The target is a DUF4325 domain-containing protein from Clostridium, possibly just one domain of it: MKIEKINVLCKYSINIEKNKFIIKGDGLFSKEDAEDYIKIFQNAIKTTDVKDLILIIDNGQFRMSFPDTKSFYENVCNAYINAEFKEKYIIMPENDIAKIQIRKNADRIFDYIKVISDINVIE

The starting design is a 79-residue minibinder: SALKEYIKDMIELAEELLENGDEETVIENFNSMFNDLEIVLETLLRDKSEEEKKEYKKEFKELKRKLGILLAEYFIKNK

Structure prediction before any mutation:
């Protein structure tokens, strides 16, 4: 399965290959982009049996979010944590401002989801 | 306000970068951040009244000024 959305300033996608559920968010996210991102994720986990899948949250090309998106971080963090995947991993942004933004707004995620450098480090 | 809170948060993010980043990382991320902030501002202005545009432009100009000062101080300290 593959879902892809290309907006003005961002792109986000879900790609399921083998035993991995890969969600990827690139670029600059408005409030509306962030809300749709969560909706796409929630819909995909409702229509897919995810218990045997490994969640990969790929933020490698994420740059930043717009004003008025603080609730997005809490909502997406909850969505990731509550989803019943076999295992969960997150790739942090290459951009260090984006990396810091995630740590400040969604630090709780690291109690539940392991950081990896690349999808290929998963056995 | 959401705008003022965003401005504060961006300054805090930059300060943390400057405390922990090497020179190359700092340069790359500040350049990216300045470019991204211009894009964010341009996008936000498209649906704003002239009064709101003036406020947003003022706040982003002040944000860029503060970020520029932080960056300059970083290079002075690390020379």
């Amino acid at each position: 399965m593959k879902i892809e959305k290309i907006n003005v300033l961002c792109k986000y996608s879900i790609n399921i290959e083998k035993n991995k559920f890969i969600i990827k968010g690139d670029g600059l996210f408005s409030k509306e982009d962030a809300e749709d991102y969560i909706k796409i994720f929630q819909n995909a986990i409702k229509t897919t049996d995810v218990k045997d899948l490994i969640l990969i949250i790929d933020n490698g090309q994420f740059r930043m979010s717009f004003p008025d998106t603080k609730s997005f971080y809490e909502n997406v963090c909850n969505a990731y944590i509550n989803a019943e995947f076999k295992e969960k991993y997150i790739i942090m942004p290459e951009n260090d401002i984006a990396k810091i933004q995630i740590r400040k707004n969604a630090d709780r995620i690291f109690d539940y989801i392991k950081v990896i450098s690349d999808i290929n480090v998963i056995e | 306000s959401a705008l003022k809170e965003y401005i504060k948060d961006m300054i805090e993010l930059a300060e943390e970068l400057l405390e922990n980043g090497d020179e190359e990382t700092v340069i790359e991320n500040f350049n990216s951040m300045f470019n991204d902030l211009e894009i964010v501002l341009e996008t936000l202005l498209r649906d704003k009244s002239e009064e709101e545009k003036k406020e947003y432009k003022k706040e982003f100009k002040e944000l860029k000024r503060k970020l520029g000062i932080l960056l300059a101080e970083y290079f002075i300290k690390n020379k």

The site combines target loops bearing Leu9, Leu28 and the stretch from Arg63 to Pro67 with a helix bearing Asp96, Ile97, Ile100, Gln101 and Lys104. The binder's first helix places Tyr6 against the loops and Leu13 against the target helix. Its second runs from Asn29, beside target Asp96, past Asp36, paired with target Arg63, to Leu44, on target Phe66.

All structures and binding outcomes here are computed predictions, not laboratory measurements. Every replacement is made in the binder, on the running best, and is judged against that design.

## Round 1: position 9

Asp9 goes to Glu, and the modelled interface improves. From the first helix, Asp9 only grazes target Lys70, whereas Glu9 rests on target Thr69 and hydrogen bonds to it and to Asn105. The extra methylene probably gives the same charge the reach it needs. Binder Glu5 loses its salt bridge to target Lys70, and binder Tyr6 its bond to the backbone of target Ser65, but Glu9 is carried forward.

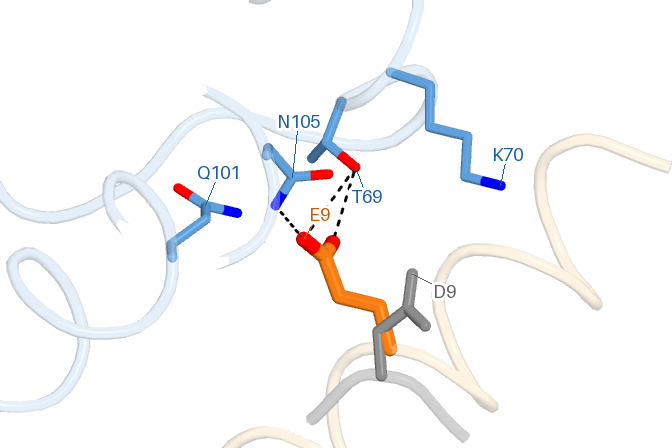
Asp9 to Glu, with the old side chain gray, the new one orange, and target Thr69, Lys70, Gln101 and Asn105 blue. Each close-up shows one of several predicted models, with close polar atoms joined by dashes; the discussion ignores those that don't recur across predictions.

## Round 2: position 10

Changing Met10 to Gln makes the modelled interaction much weaker. Met10 lies against target Met64, and a polar amide is plausibly a poor partner for that greasy side chain. The variant has no reliable predicted placement, so its contacts cannot confirm this.

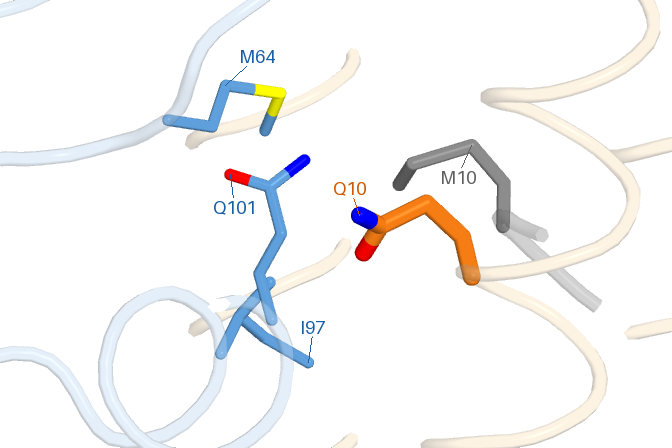
Met10 to Gln, overlaid on the earlier design's pose, near target Met64, Ile97 and Gln101.

## Round 3: position 36

With Asp36 to Ser, the modelled interface deteriorates sharply. Asp36, in the second helix, forms a salt bridge with target Arg63 and touches Leu28 and Met64. Serine keeps the target Met64 contact and hydrogen bonds to Arg63, but a neutral hydroxyl seems a poor substitute for the charge pair. Binder Glu9 also loses its hydrogen bonds.

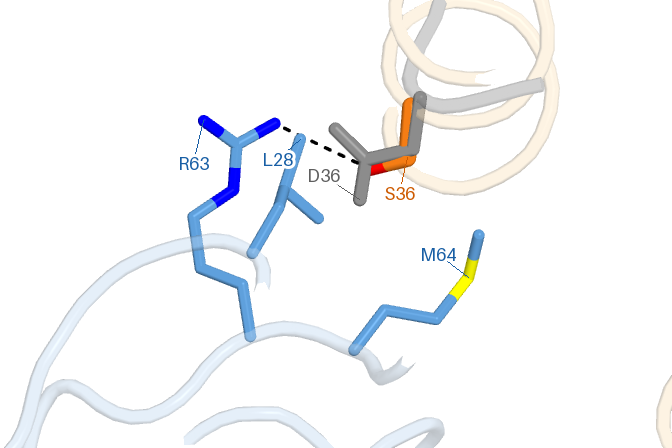
Asp36 to Ser beside target Leu28, Arg63 and Met64.

## Round 4: position 43

Replacing Thr43 with Tyr strengthens the modelled interaction. Threonine touches target Leu9 and Phe66, and tyrosine keeps these while extending to Val8 and Ser30. The ring's broader coverage of the loops probably outweighs the packing lost by binder Asp36 on target Met64 and binder Leu44 on target Pro67. Tyr43 joins the running best.

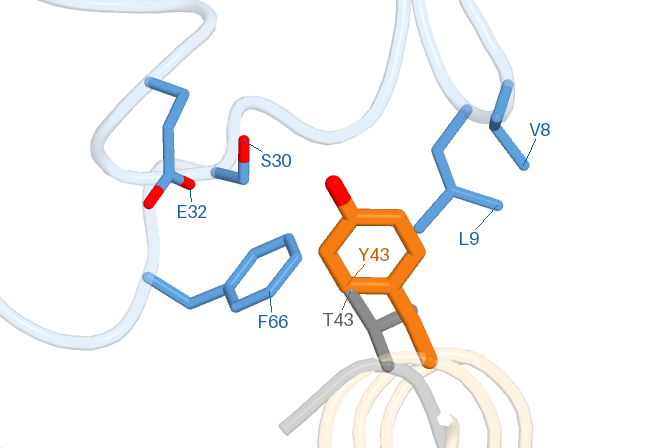
Thr43 to Tyr among target Val8, Leu9, Ser30, Glu32 and Phe66.

## Round 5: positions 12 and 13

Glu12 to Pro and Leu13 to Phe come together, and the modelled interaction gets far weaker. Glu12 only brushes target Lys104, and proline has no lasting contact. Leu13 sits among target Ile97, Ile100, Gln101 and Lys104, while phenylalanine misses Ile97. Proline may disturb the first helix and the ring may fit poorly, but this round cannot separate those effects.

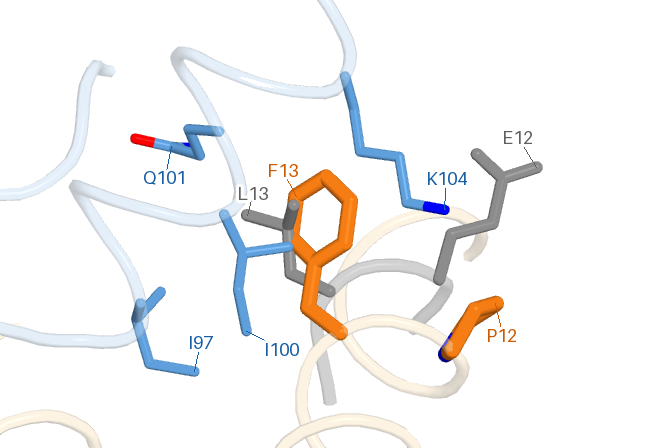
Glu12 to Pro and Leu13 to Phe, with target Ile97, Ile100, Gln101 and Lys104.

## Round 6: position 36

Asp36 to Gln causes a large deterioration in the modelled interface. Glutamine lies against target Leu28 and Met64, but the salt bridge to Arg63 is gone, as is binder Ser32's hydrogen bond to that arginine. A shorter and a longer neutral side chain both fare badly, which points to the negative charge as the important feature.

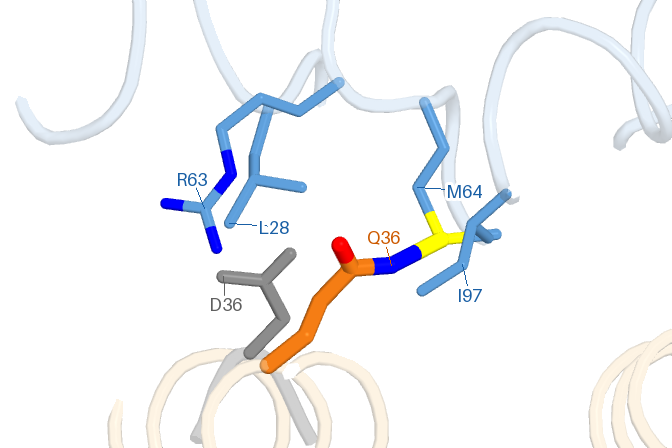
Asp36 to Gln near target Leu28, Arg63, Met64 and Ile97.

## Round 7: position 35

Asn35 to Lys leaves the modelled interaction about the same. Although it neighbours binder Asp36, this position makes no persistent target contact with either side chain, which is presumably why the added charge matters little. The running best keeps Asn35.

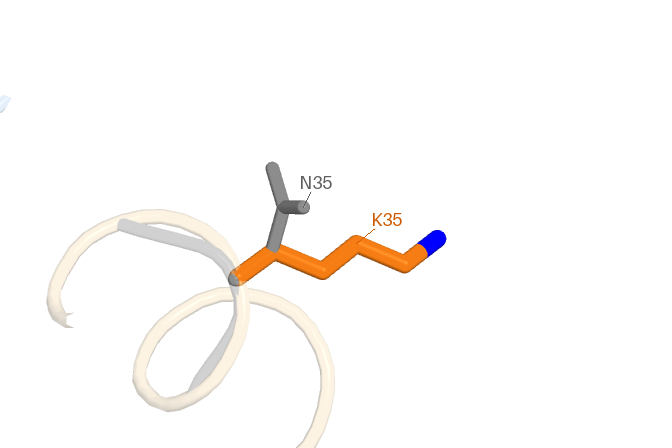
Asn35 to Lys, with no target residue near enough to draw.

## Round 8: positions 17 and 39

When Leu17 to Tyr is combined with Ile39 to Val, the modelled interface deteriorates greatly. Tyr17 retains leucine's contacts with target Ile97 and Ile100 and adds Asp96, while Val39 still meets target Leu9 and Leu28. Elsewhere, binder Glu9 leaves target Thr69 and bonds to Gln101. These contacts do not explain so large a loss, and neither replacement can be blamed alone.

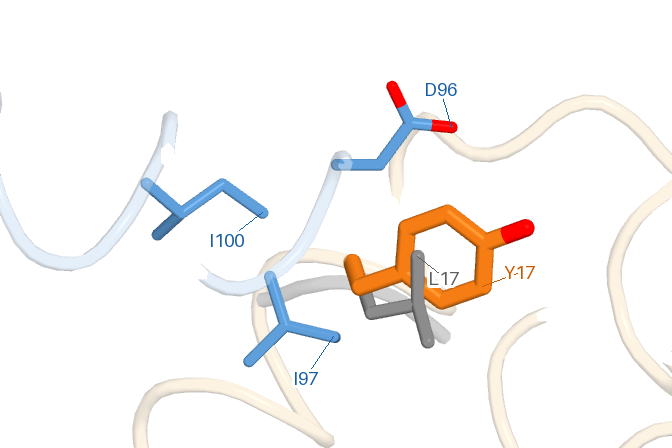
Leu17 to Tyr against target Asp96, Ile97 and Ile100.

## Round 9: position 44

Leu44 becomes Phe, and the modelled interaction gets weaker. Either side chain rests on target Phe66, so the ring finds no new partner. Its bulk may shift the binder, since binder Tyr6 leaves target Pro67 and binder Glu5 approaches target Asp68, gaining a backbone hydrogen bond but bringing like charges together.

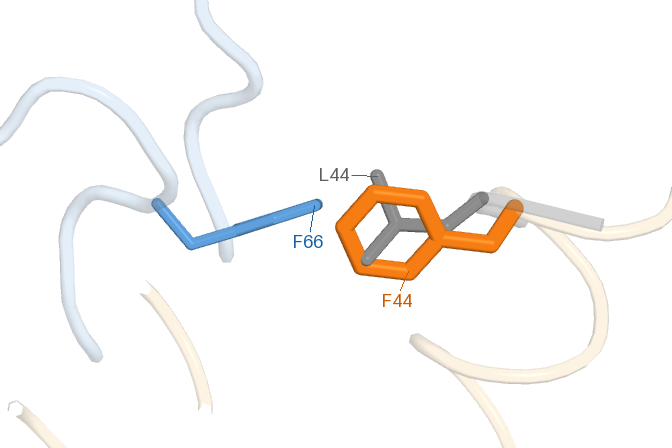
Leu44 to Phe next to target Phe66.

## Round 10: position 29

Asn29 to Leu weakens the modelled interaction severely. Asparagine hydrogen bonds to both the backbone and the side chain of target Asp96. Leucine is similar in size and still touches that residue, but its side chain cannot make those bonds. The likely cost is a carboxylate left facing hydrocarbon instead of a polar partner.

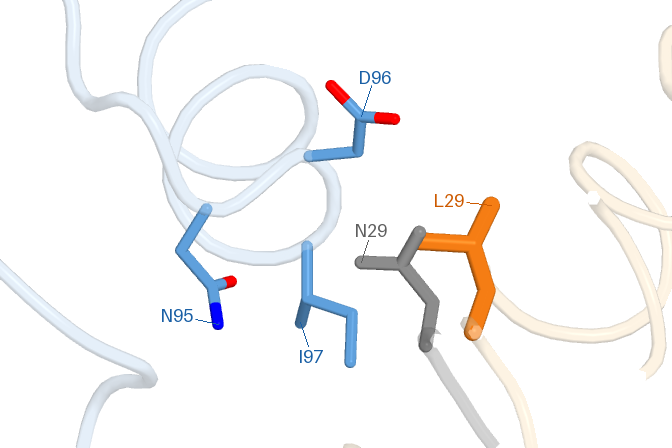
Asn29 to Leu beside target Asn95, Asp96 and Ile97.

## Round 11: position 13

Leu13 to Phe is now tried alone, and the modelled interface deteriorates. The ring touches target Ile97, Ile100, Gln101 and Lys104 just as leucine does, so the trouble may be its size or shape. The loss is smaller than in round 5, suggesting that Pro12 adds harm of its own there.

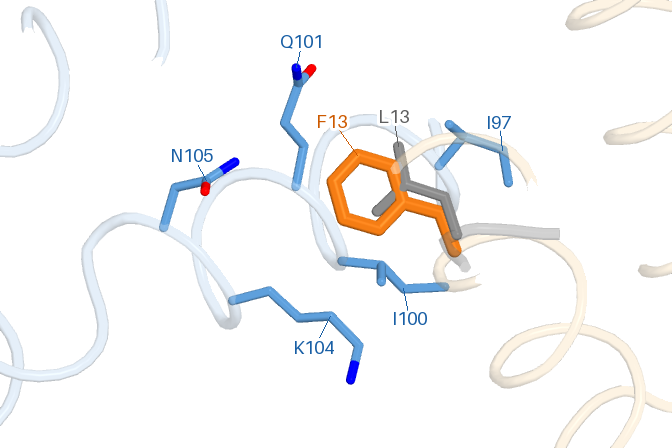
Leu13 to Phe among target Ile97, Ile100, Gln101, Lys104 and Asn105.

## Round 12: positions 25 and 32

Pairing Thr25 to Lys with Ser32 to Asn gives a weaker modelled interaction. Thr25 hardly reaches target Asp96, whereas lysine forms a salt bridge with it. Ser32 hydrogen bonds to target Arg63, whereas asparagine holds no stable contact. The new charge pair may not repay the lost bond, though neither replacement is tested separately.

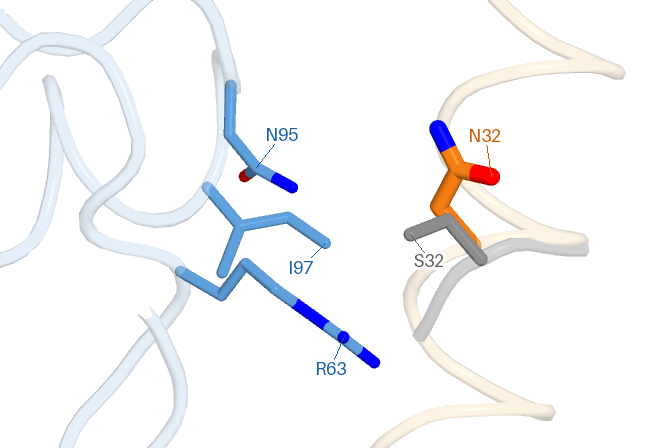
Ser32 to Asn near target Arg63, Asn95 and Ile97.

## Round 13: position 2

After Ala2 to Ser, the modelled interface is essentially unchanged. Both small residues touch target Pro67 from the start of the first helix, and the hydroxyl finds no hydrogen-bond partner on the target. Ala2 stays.

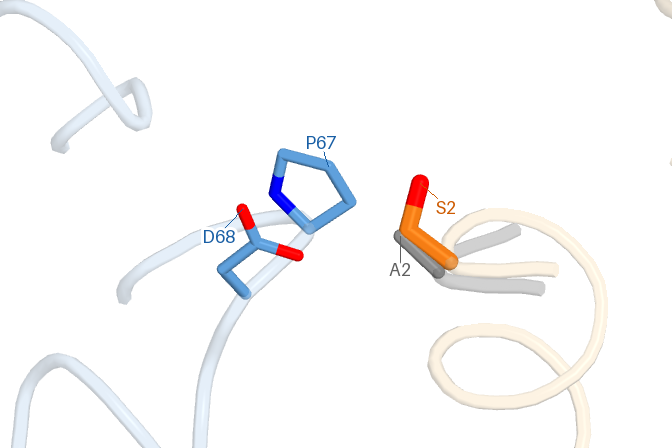
Ala2 to Ser beside target Pro67 and Asp68.

## Round 14: position 6

Tyr6 to Lys makes the modelled interface deteriorate steeply. The tyrosine lies across target Met64, Phe66 and Pro67. Lysine keeps only Phe66 of these, though it gains a hydrogen bond to target Thr69. Binder Met10 also loses target Met64, and binder Glu9 its bond to target Asn105. A flexible, charged chain apparently cannot stand in for a broad ring on this nonpolar patch.

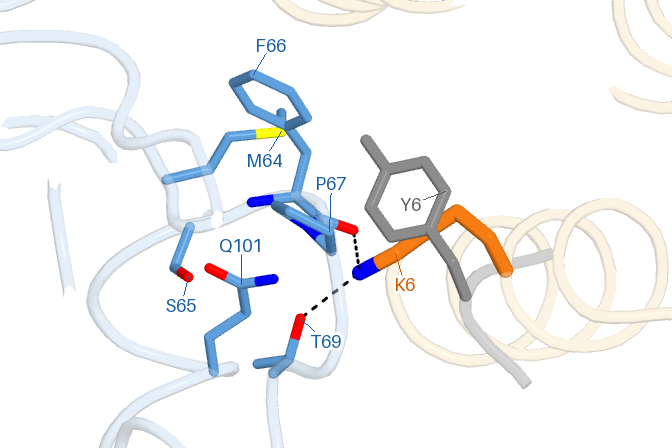
Tyr6 to Lys, with target Met64, Ser65, Phe66, Pro67 and Thr69.

## Round 15: position 13

With Leu13 to Ile, the modelled interaction gets stronger. Isoleucine keeps target Ile97, Ile100 and Gln101 but lets go of Lys104. Binder Tyr6 regains its bond to the backbone of target Ser65, and binder Leu17 reaches target Asp96. Taken with the phenylalanine result, this suggests that a compact, beta-branched shape seats better on the target helix.

Binder Glu9 loses target Thr69 here, as it does in many weaker variants, so that loss alone cannot account for their outcomes. Ile13 is carried forward.

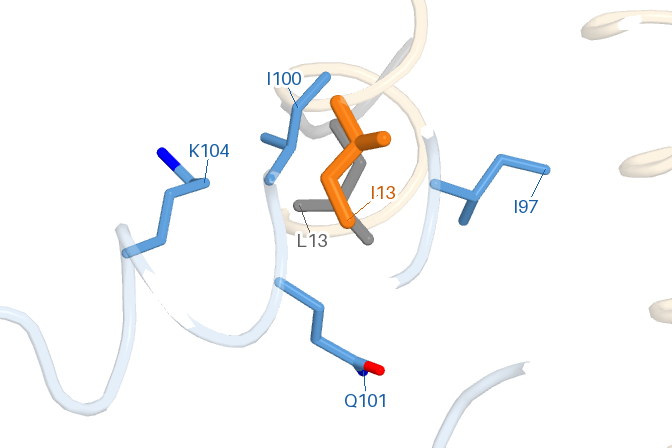
Leu13 to Ile against target Ile97, Ile100, Gln101 and Lys104.

## Round 16: position 40

Val40 goes to Pro, and the modelled interface deteriorates. Valine contacts target Phe66, while proline touches Leu28 instead, and binder Tyr43 also comes off target Phe66. Proline lacks the backbone NH used in helical hydrogen bonding, so distortion of the second helix may add to the lost packing.

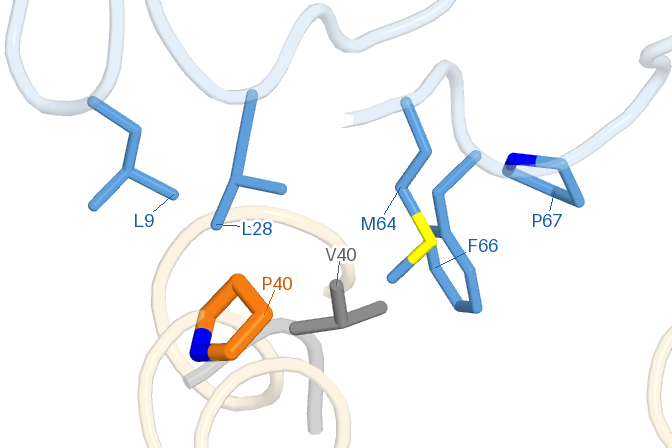
Val40 to Pro among target Leu9, Leu28, Met64, Phe66 and Pro67.

## Round 17: positions 12 and 40

Glu12 to Leu and Val40 to Ile together improve the modelled interface. In the running best, Glu12 now has a salt bridge to target Lys104, which leucine only skims. Ile40 keeps valine's contact with target Phe66 and adds Leu28 and Met64, while binder Glu9 recovers its bond to target Thr69. Fuller hydrophobic packing at position 40 is a plausible cause, but neither replacement is isolated. Both are kept.

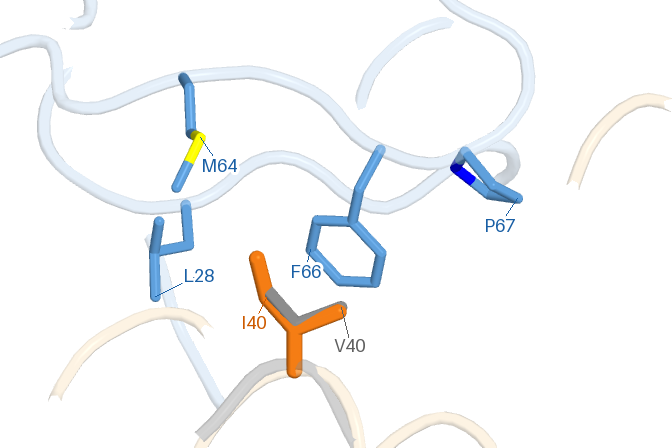
Val40 to Ile, with target Leu28, Met64, Phe66 and Pro67.

## Round 18: position 2

Changing Ala2 to Glu leaves the modelled interaction about level. Alanine now rests on target Asp68. Glutamate adds contact with target Pro67 and a salt bridge to Lys31, but also puts its charge near that of Asp68. Attraction and repulsion may roughly cancel, and Ala2 remains.

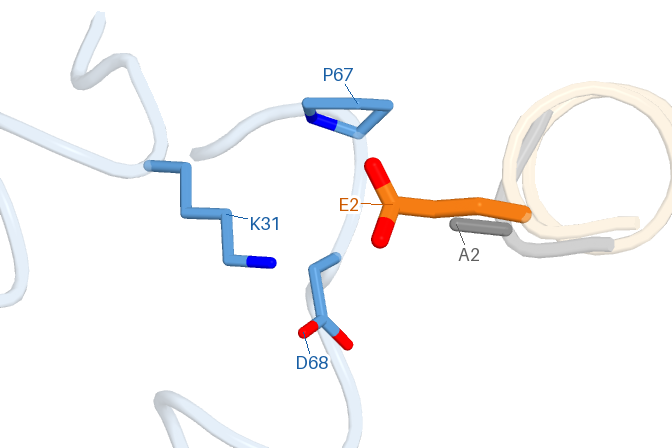
Ala2 to Glu near target Lys31, Pro67 and Asp68.

## Round 19: positions 12 and 29

Leu12 to Glu comes with Asn29 to Lys, and the modelled interaction gets weaker. Glu12 restores the salt bridge to target Lys104 that leucine cannot make, and Lys29 trades asparagine's hydrogen bond to target Asp96 for a salt bridge. Exposed charge pairs often gain little over contact with water, which may apply here, but the loss cannot be assigned to either replacement.

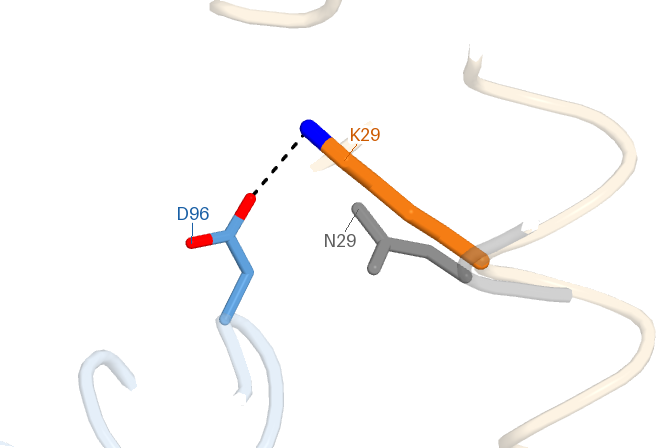
Asn29 to Lys facing target Asp96.

## The resulting design

The overall best is the design from round 17: SALKEYIKEMILIAEELLENGDEETVIENFNSMFNDLEIILEYLLRDKSEEEKKEYKKEFKELKRKLGILLAEYFIKNK

It carries Asp9 to Glu, Glu12 to Leu, Leu13 to Ile, Val40 to Ile and Thr43 to Tyr. Its modelled interaction is far stronger than that of the starting design, and its interface is predicted with confidence.

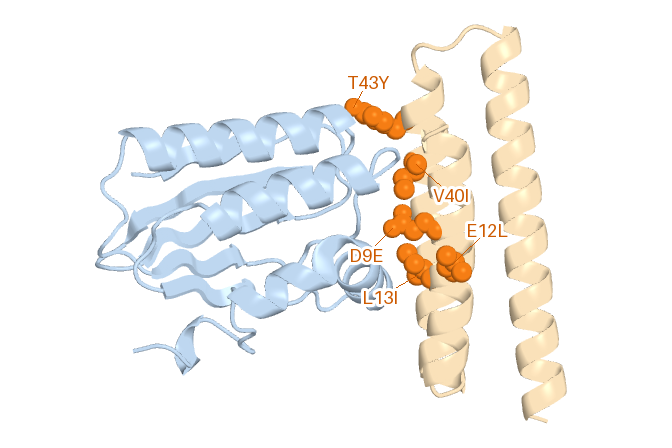
The whole final complex, with the target pale blue, the binder pale orange and the side chains that differ from the start as orange spheres.

Against this target, the predictions favor well-fitted nonpolar packing. Over the target's loop patch of Leu9, Leu28, Met64 and Phe66, that means tyrosines at binder positions 6 and 43, methionine at 10, and aliphatic residues at 40 and 44. Against target Ile97 and Ile100, binder position 13 does best with isoleucine among the residues tried.

They also favor specific polar partners around that packing. Binder Asp36 supplies a negative charge for target Arg63, binder Asn29 a hydrogen-bonding amide for target Asp96, and binder Glu9 the reach for target Thr69 and Asn105. Binder positions 2 and 35 tolerate the replacements tried.

The predictions argue against neutralizing binder position 36, putting leucine at 29, placing lysine at 6 or glutamine at 10, enlarging 13 or 44 to phenylalanine, and introducing proline into either contact helix. No variant that adds a salt bridge at its replaced position improves the modelled interface, so preserving these polar partners and refining the packing looks more promising than adding charge.